Biochemist: What surface does the binder cover? The target is a phosphopantetheine-binding protein from Nocardiopsis, possibly just one domain of it, and the binder is a nanobody.

Target: MFDKDDVRTRIVEFLGEIYPDRDDISITLRMTDLDSFGIVQLLLALEEHYDVAVLEEMSRFQGEGLEQFADFFSGIGVDTAPAATE

Starting nanobody: QVQLQESGGGLVQAGGSLRLSCTASGRTSGLLIMGWFRQAPGKEREFVATVLRIWPHADYADSVKGRFTISRDNAKNTVYLQMNSLKPEDTAVYYCAALTLDRSSSGELVDYWGQGTQVTVSS

Structure prediction before any mutation:
Amino acid sequence: MFDKDDVRTRIVEFLGEIYPDRDDISITLRMTDLDSFGIVQLLLALEEHYDVAVLEEMSRFQGEGLEQFADFFSGIGVDTAPAATE
Amino acid sequence: QVQLQESGGGLVQAGGSLRLSCTASGRTSGLLIMGWFRQAPGKEREFVATVLRIWPHADYADSVKGRFTISRDNAKNTVYLQMNSLKPEDTAVYYCAALTLDRSSSGELVDYWGQGTQVTVSS
Repeated sequence: MFDKDDVRTRIVEFLGEIYPDRDDISITLRMTDLDSFGIVQLLLALEEHYDVAVLEEMSRFQGEGLEQFADFFSGIGVDTAPAATE
Repeated sequence: QVQLQESGGGLVQAGGSLRLSCTASGRTSGLLIMGWFRQAPGKEREFVATVLRIWPHADYADSVKGRFTISRDNAKNTVYLQMNSLKPEDTAVYYCAALTLDRSSSGELVDYWGQGTQVTVSS
């Protein structure tokens, strides 16, 4: 599993690179505040940085905010993460 | 190697409706986004609407929000654009677009475009 604070920091950094002209980038954004291309670019950046397959897991994500997404992402580092700890 | 086939364009009076369809065929396993762009004479091609295949998310240009609705049928690799309350300024060639991920080429994103379908809204 990944550290939640690290994941949140990386998401904001990647979004800043994807949207260099936006001044509202923060972890408090919702996924609907991003366009489809930006979402894909974020997911691919996370796959590369953390070496995981997140595109295939997106159907399991049920939230709408980037904080909820960061928590979801922190738990998928391997398909079989046990539910026993979080 | 993705082909996009559009249909549904035509001539309609202001206030009317049209429904565009676009079906992707070929190597569609990496298909991530489908959507619509438009280009009016003398203007740059502009974004209209996109829908993400892998997660339920759609976005719209401000100029069409509340009037246009994009939807998808993932089993048929088809996207629809329901256009209501049409205005003369919606007159344009509407292009279907698709974004795919080609993991065999080091994870490259590749876009494909249809040939376009004319939508003309008369006053």

Structural biologist: A largely helical face. The target's M31, F37, I39, V40, L44, L55, M58 and F61 make it mostly hydrophobic, with polar spots at D35, S36, E47 and E56. All three CDRs reach it. Numbering is sequential along each chain, not by an antibody scheme. The structures and outcomes are all computed, so experiments could tell a different story.

Biochemist: We compare each design with the parent, the best so far. What does H57N do in CDR2?

Structural biologist: Predicted affinity falls. The binder's H57 lies against the target's T32, S36 and I39 and hydrogen-bonds to the backbone of target L34. Asparagine keeps that bond and I39 but loses the other packing, probably because it is smaller. The binder's W55 also loses its hydrogen bond to the target's F61 backbone.

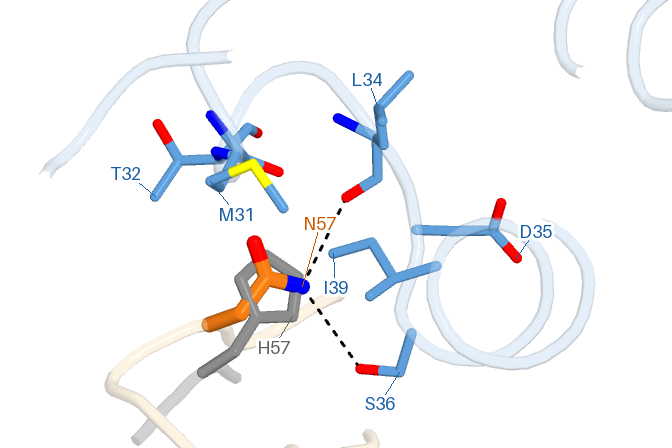
H57N near target T32, L34, S36 and I39, with the old side chain gray, the new one orange and target residues blue. Dashes in these pictures mark polar contacts in a single prediction; the text follows the consensus of the predictions, so the two can differ.

Biochemist: And the longer amide, H57Q?

Structural biologist: Again predicted affinity falls. Glutamine holds the target's L34 backbone, S36 and I39, but misses T32, and the binder's W55 again loses its bond. An amide can apparently copy histidine's hydrogen bond without matching the fit of its ring.

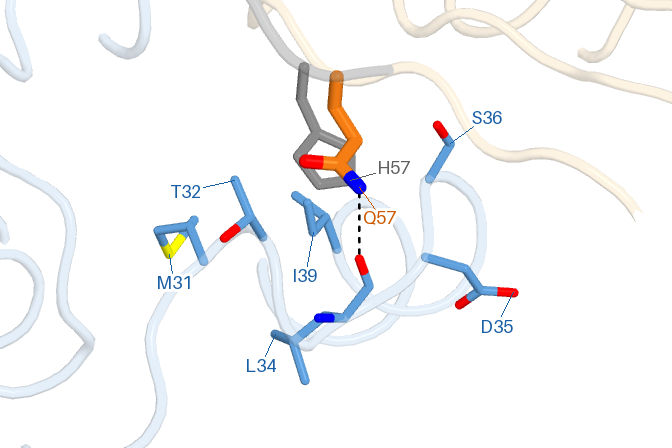
H57Q beside target T32, L34, S36 and I39.

Biochemist: What about I33Q+L99K, in CDR1 and CDR3?

Structural biologist: Predicted affinity falls sharply. The binder's I33 sits on target S36 and V40, and its L99 on target F37. Both replacements touch only V40, the nanobody shifts, and its R103 loses the salt bridges to target E47 and E56. Polar groups probably suit this hydrophobic patch poorly, though neither edit can be blamed alone.

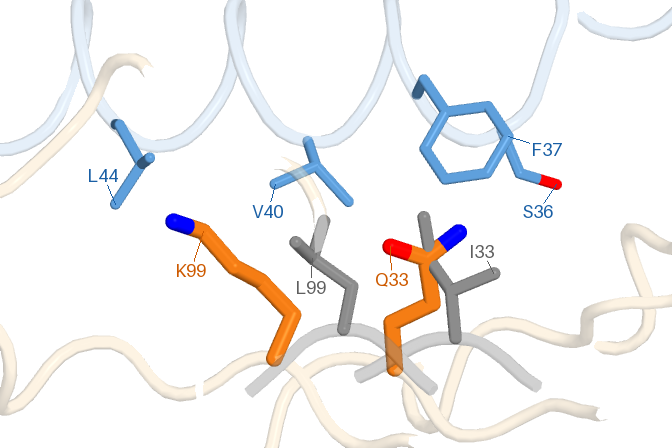
I33Q+L99K with target S36, F37, V40 and L44.

Biochemist: How does L32I fare in CDR1?

Structural biologist: Predicted affinity holds steady. The binder's leucine touches target V40 and L55, while isoleucine keeps only V40. A similarly sized hydrophobic side chain seems to be enough.

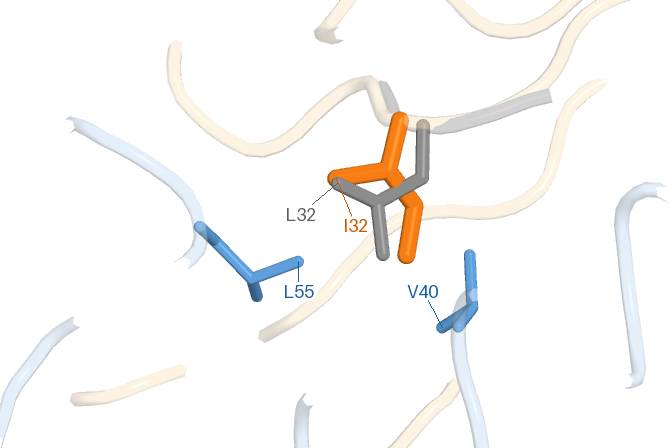
L32I next to target V40 and L55.

Biochemist: And L99G+R103Y, both in CDR3?

Structural biologist: There is a large fall in predicted affinity. The edits remove the leucine that covers target F37 and the positive charge that pairs with target E47 and E56. Either loss could matter, but the nanobody has no reliable modelled placement, so its new contacts are unknown.

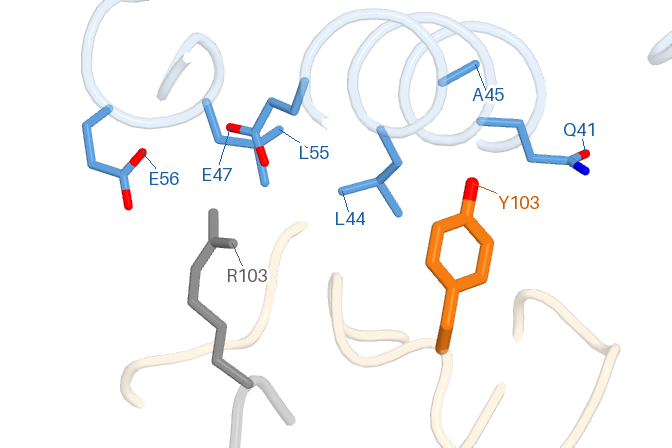
R103Y laid onto the parent's pose, near target E47, L55 and E56.

Biochemist: What happens with T100V+S105A in the same loop?

Structural biologist: Predicted affinity is essentially unchanged. Neither position touches the target consistently, before or after, so removing their hydroxyls seems to matter little.

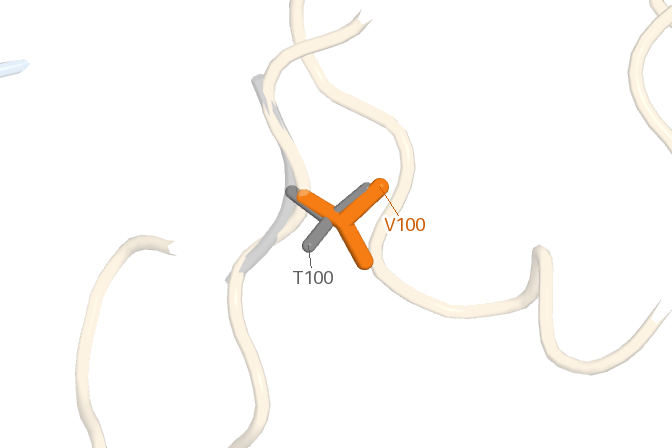
T100V, with no target residue close enough to draw.

Biochemist: Back in CDR2, what does W55M do?

Structural biologist: Predicted affinity rises, and this becomes the parent. Like tryptophan, methionine nestles against the target's M31, M58 and F61, but it gives up the hydrogen bond to the F61 backbone. That bond looks dispensable here. A flexible side chain may settle well among these hydrophobic residues, but the contacts alone don't explain the gain.

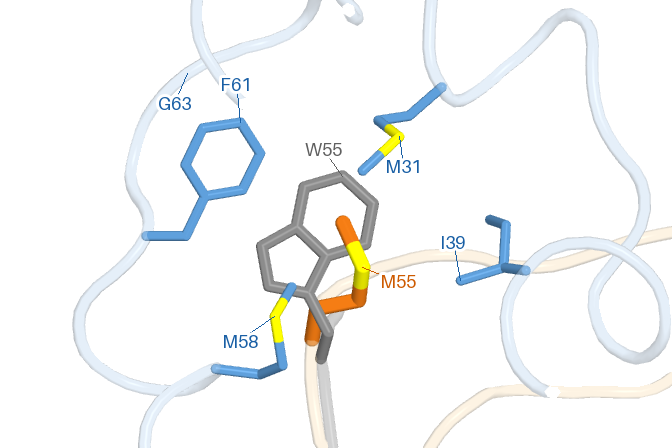
W55M among target M31, M58 and F61.

Biochemist: What about L32W+T50A, in CDR1 and CDR2?

Structural biologist: Predicted affinity falls. Tryptophan keeps target L55 but loses V40, perhaps being too bulky to lie as leucine does. Alanine cannot make threonine's hydrogen bond to target S36, and the binder's D59 ends up near target D35, another negative charge. The pair doesn't reveal which change costs more.

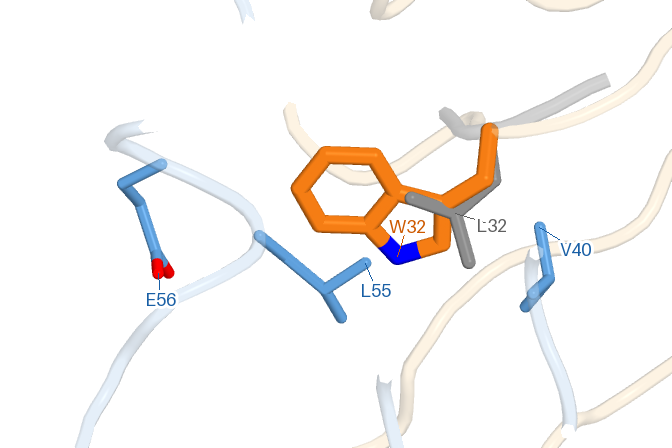
L32W near target V40, L55 and E56.

Biochemist: And L101V+G107N in CDR3?

Structural biologist: Predicted affinity rises, so both edits are carried forward. The binder's L101 rests on target L44, whereas the shorter valine only grazes L44 and L55. Asparagine now lies against L44, where glycine made no lasting contact. The loop may cover that leucine better from position 107, even though the binder's T50 loses its bond to target S36. The credit belongs to the pair.

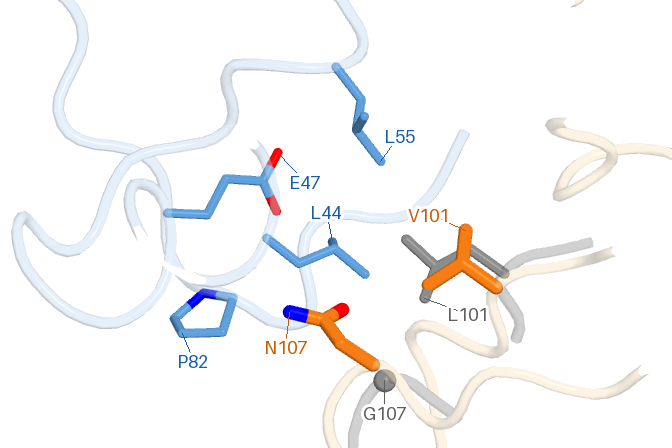
L101V+G107N around target L44, E47 and L55.

Biochemist: How does H57K+R103Y fare?

Structural biologist: Predicted affinity falls steeply. Lysine keeps the bond to the target's L34 backbone and touches T32 and I39, but loses the bonds histidine makes in this parent to target S36 and the M31 backbone. Tyrosine merely brushes target L55, with no salt bridges to E47 and E56, and the binder's N107 leaves target L44. Lost charge pairing is a plausible cause, though lysine may contribute.

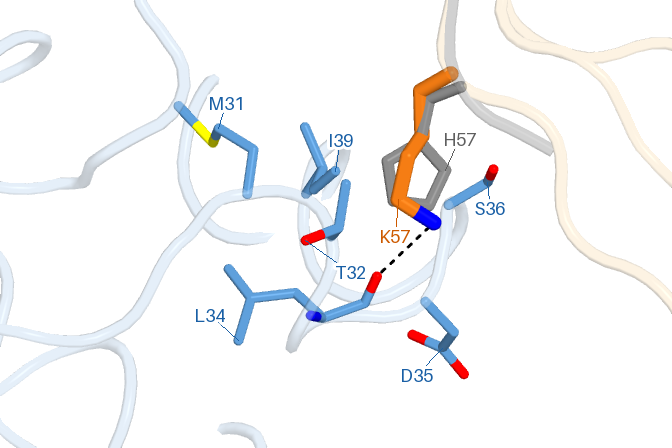
H57K with target M31, T32, L34, S36 and I39.

Biochemist: What does R53M+M55W do in CDR2?

Structural biologist: Predicted affinity rises, giving a new parent. Methionine 55 touches target M31 and M58 in the previous one. The restored tryptophan adds target T32, F61 and the F61 backbone bond, while the binder's I54 gains target L55. Position 53 makes no stable contact as either residue. Since replacing tryptophan helped earlier, its value may depend on the surrounding loop, or R53M may supply the gain indirectly.

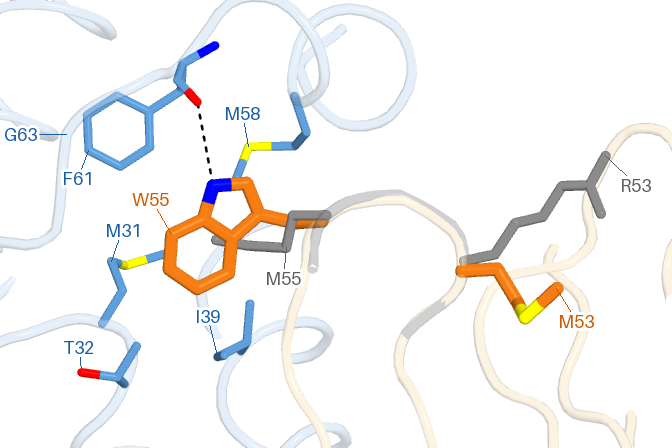
R53M+M55W near target M31, T32, M58 and F61.

Biochemist: And N107G+V110I in CDR3?

Structural biologist: Here predicted affinity falls, so the parent stays. Glycine gives up asparagine's contact with target L44, while neither valine nor isoleucine at 110 engages the target. That makes 107 the likelier cause, although an indirect effect of V110I remains possible.

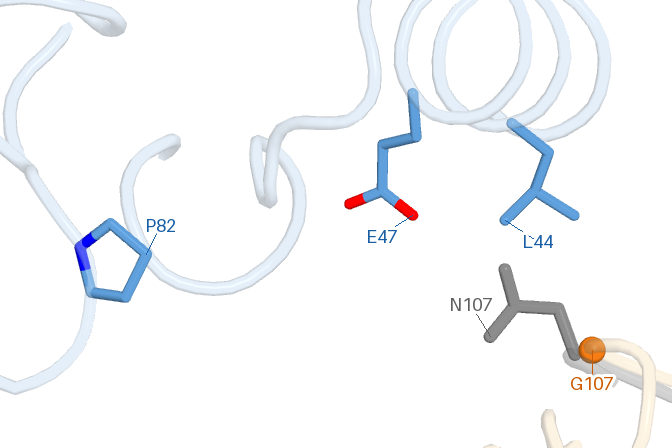
N107G near target L44 and E47.

Biochemist: What about T50A+I54M in CDR2?

Structural biologist: Predicted affinity stays about level. The binder's T50 now only skims target S36, so alanine has little to lose. Methionine at 54 keeps target M58 but not L55, and appears an adequate hydrophobic substitute. The binder's D59 again approaches target D35 and its W55 leaves target T32, without evident net cost.

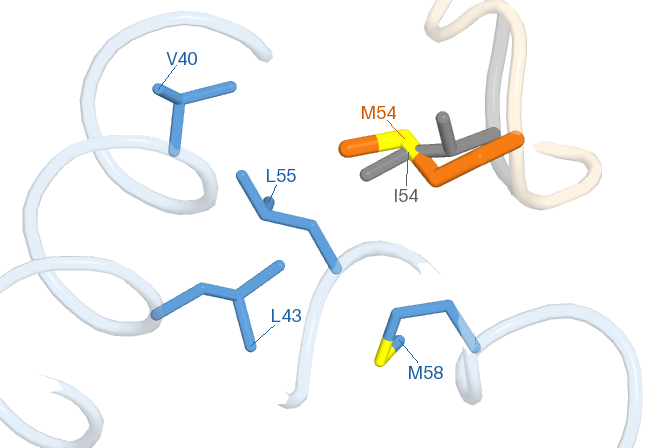
I54M beside target L55 and M58.

Biochemist: How does L52M+R103Y come out, across CDR2 and CDR3?

Structural biologist: With a large fall in predicted affinity. Methionine preserves leucine's contacts with target S36 and I39, though the binder's W55 slips off target T32. Tyrosine settles on target L55 but cannot replace arginine's salt bridges to E47 and E56. Every design with R103Y has fallen heavily, whatever its companion edit, which strongly suggests that this acidic spot needs the positive charge.

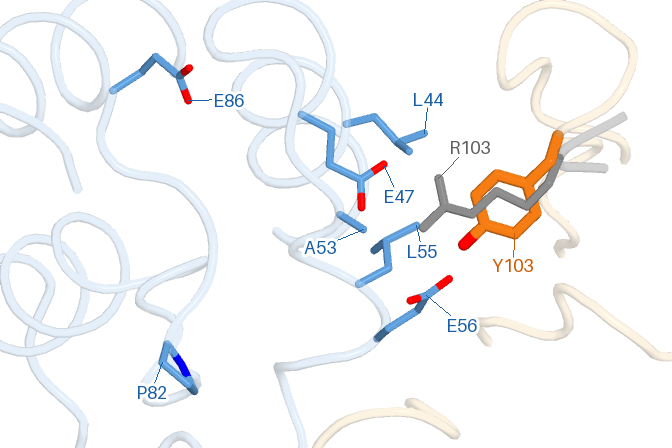
R103Y near target E47, L55 and E56.

Biochemist: And L32N+H57F, in CDR1 and CDR2?

Structural biologist: Predicted affinity falls. Asparagine hardly reaches target V40 and L55, the hydrophobic pair that leucine covers. Phenylalanine lies against target T32, D35, S36 and I39, but has no ring nitrogen to bond with the L34 backbone. Either mismatch could be responsible, and the binder's I54 and L109 also lose some packing.

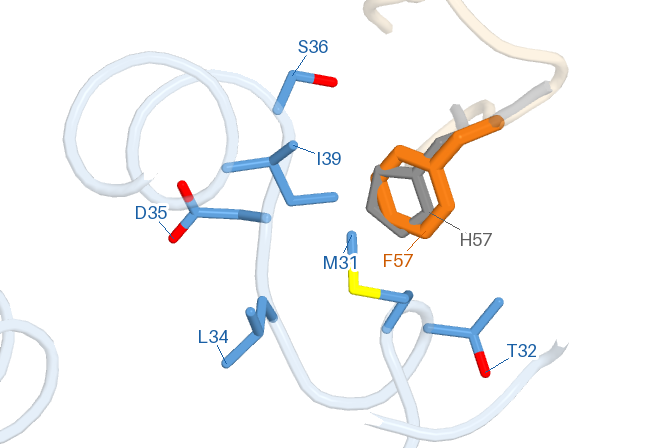
H57F beside target T32, L34, D35, S36 and I39.

Biochemist: What does W55M+L109W do, in CDR2 and CDR3?

Structural biologist: Predicted affinity falls. Methionine keeps target M31, M58 and F61 but loses T32 and the backbone bond. At 109, tryptophan trades leucine's contact with target L44 for F37, keeping V40. New hydrogen bonds from the binder's T50 and H57 evidently don't compensate. W55M helped in another background, so uncovering L44 may be the problem, but the edits aren't separated here.

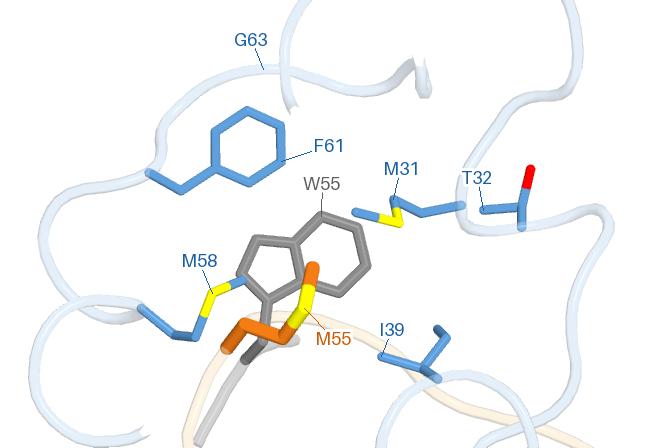
W55M with target M31, T32, M58 and F61.

Biochemist: What about T100V+V110Y in CDR3?

Structural biologist: Predicted affinity hardly moves. Both positions remain without persistent target contact, even with tyrosine's larger ring. The binder's R103 picks up packing against target L55, to no clear benefit.

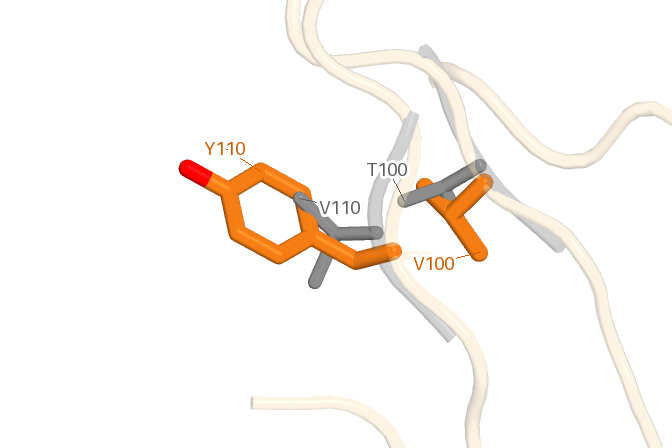
T100V+V110Y, with no target residue near enough to show.

Biochemist: And V101L+N107G, restoring the starting residues there?

Structural biologist: Predicted affinity falls. Leucine regains target L44, where valine only grazes L55, but glycine loses asparagine's contact with L44. This mirrors the earlier gain and supports the V101 and N107 pairing, with the longer leucine apparently unable to make up for the missing asparagine.

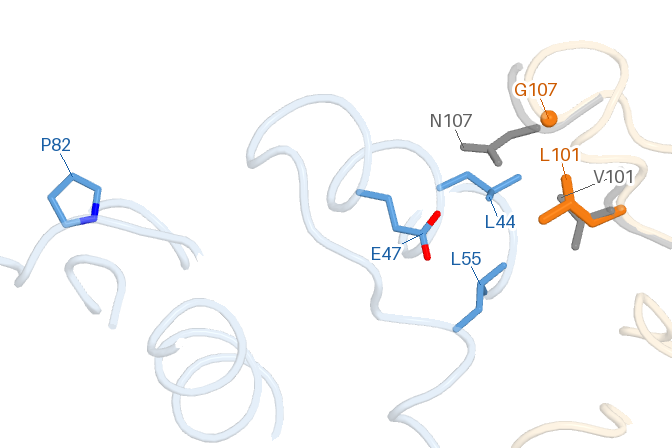
V101L+N107G around target L44, E47 and L55.

Biochemist: Which design is best overall?

Structural biologist: The one carrying R53M+L101V+G107N, with tryptophan back at 55. Its predicted affinity is far above the starting nanobody's, and its interface is modelled with confidence.

Final nanobody: QVQLQESGGGLVQAGGSLRLSCTASGRTSGLLIMGWFRQAPGKEREFVATVLMIWPHADYADSVKGRFTISRDNAKNTVYLQMNSLKPEDTAVYYCAALTVDRSSSNELVDYWGQGTQVTVSS

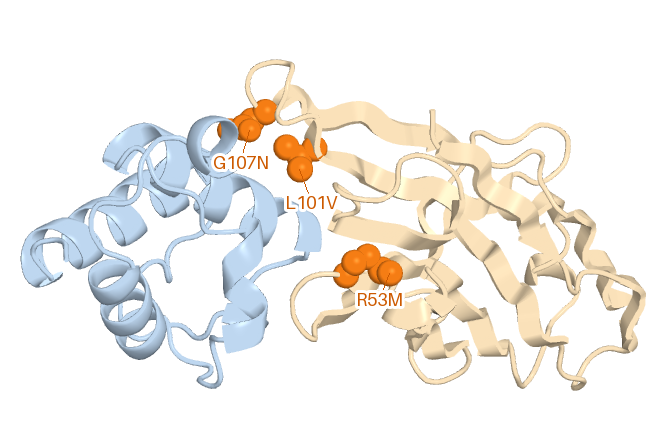
The final complex, with the target pale blue, the binder pale orange and side chains that differ from the start as orange spheres.

Biochemist: So what does this target want from a binder?

Structural biologist: The predictions favor broad hydrophobic coverage with well-placed polar partners. On the binder, that means medium-sized nonpolar side chains at 32 and 33 over target V40, at 52 over I39, at 54 over M58, at 99 over F37 and at 109 over V40 and L44. Position 55 suits tryptophan or methionine against target M31, M58 and F61, depending on context.

For polar partners, they favor the binder's H57, which both packs and bonds to the target's L34 backbone, and its R103 between target E47 and E56. The binder's D59 hydrogen-bonds to target S36, though no edit probes it. Near target L44, the binder's N107 with V101 is preferred, while positions 100, 105 and 110 look tolerant.

The predictions argue against removing the charge at 103, replacing H57 or returning 107 to glycine. Less certainly, because these edits come in pairs, they also disfavor polar residues at 32, 33 and 99, and tryptophan at 32 or 109.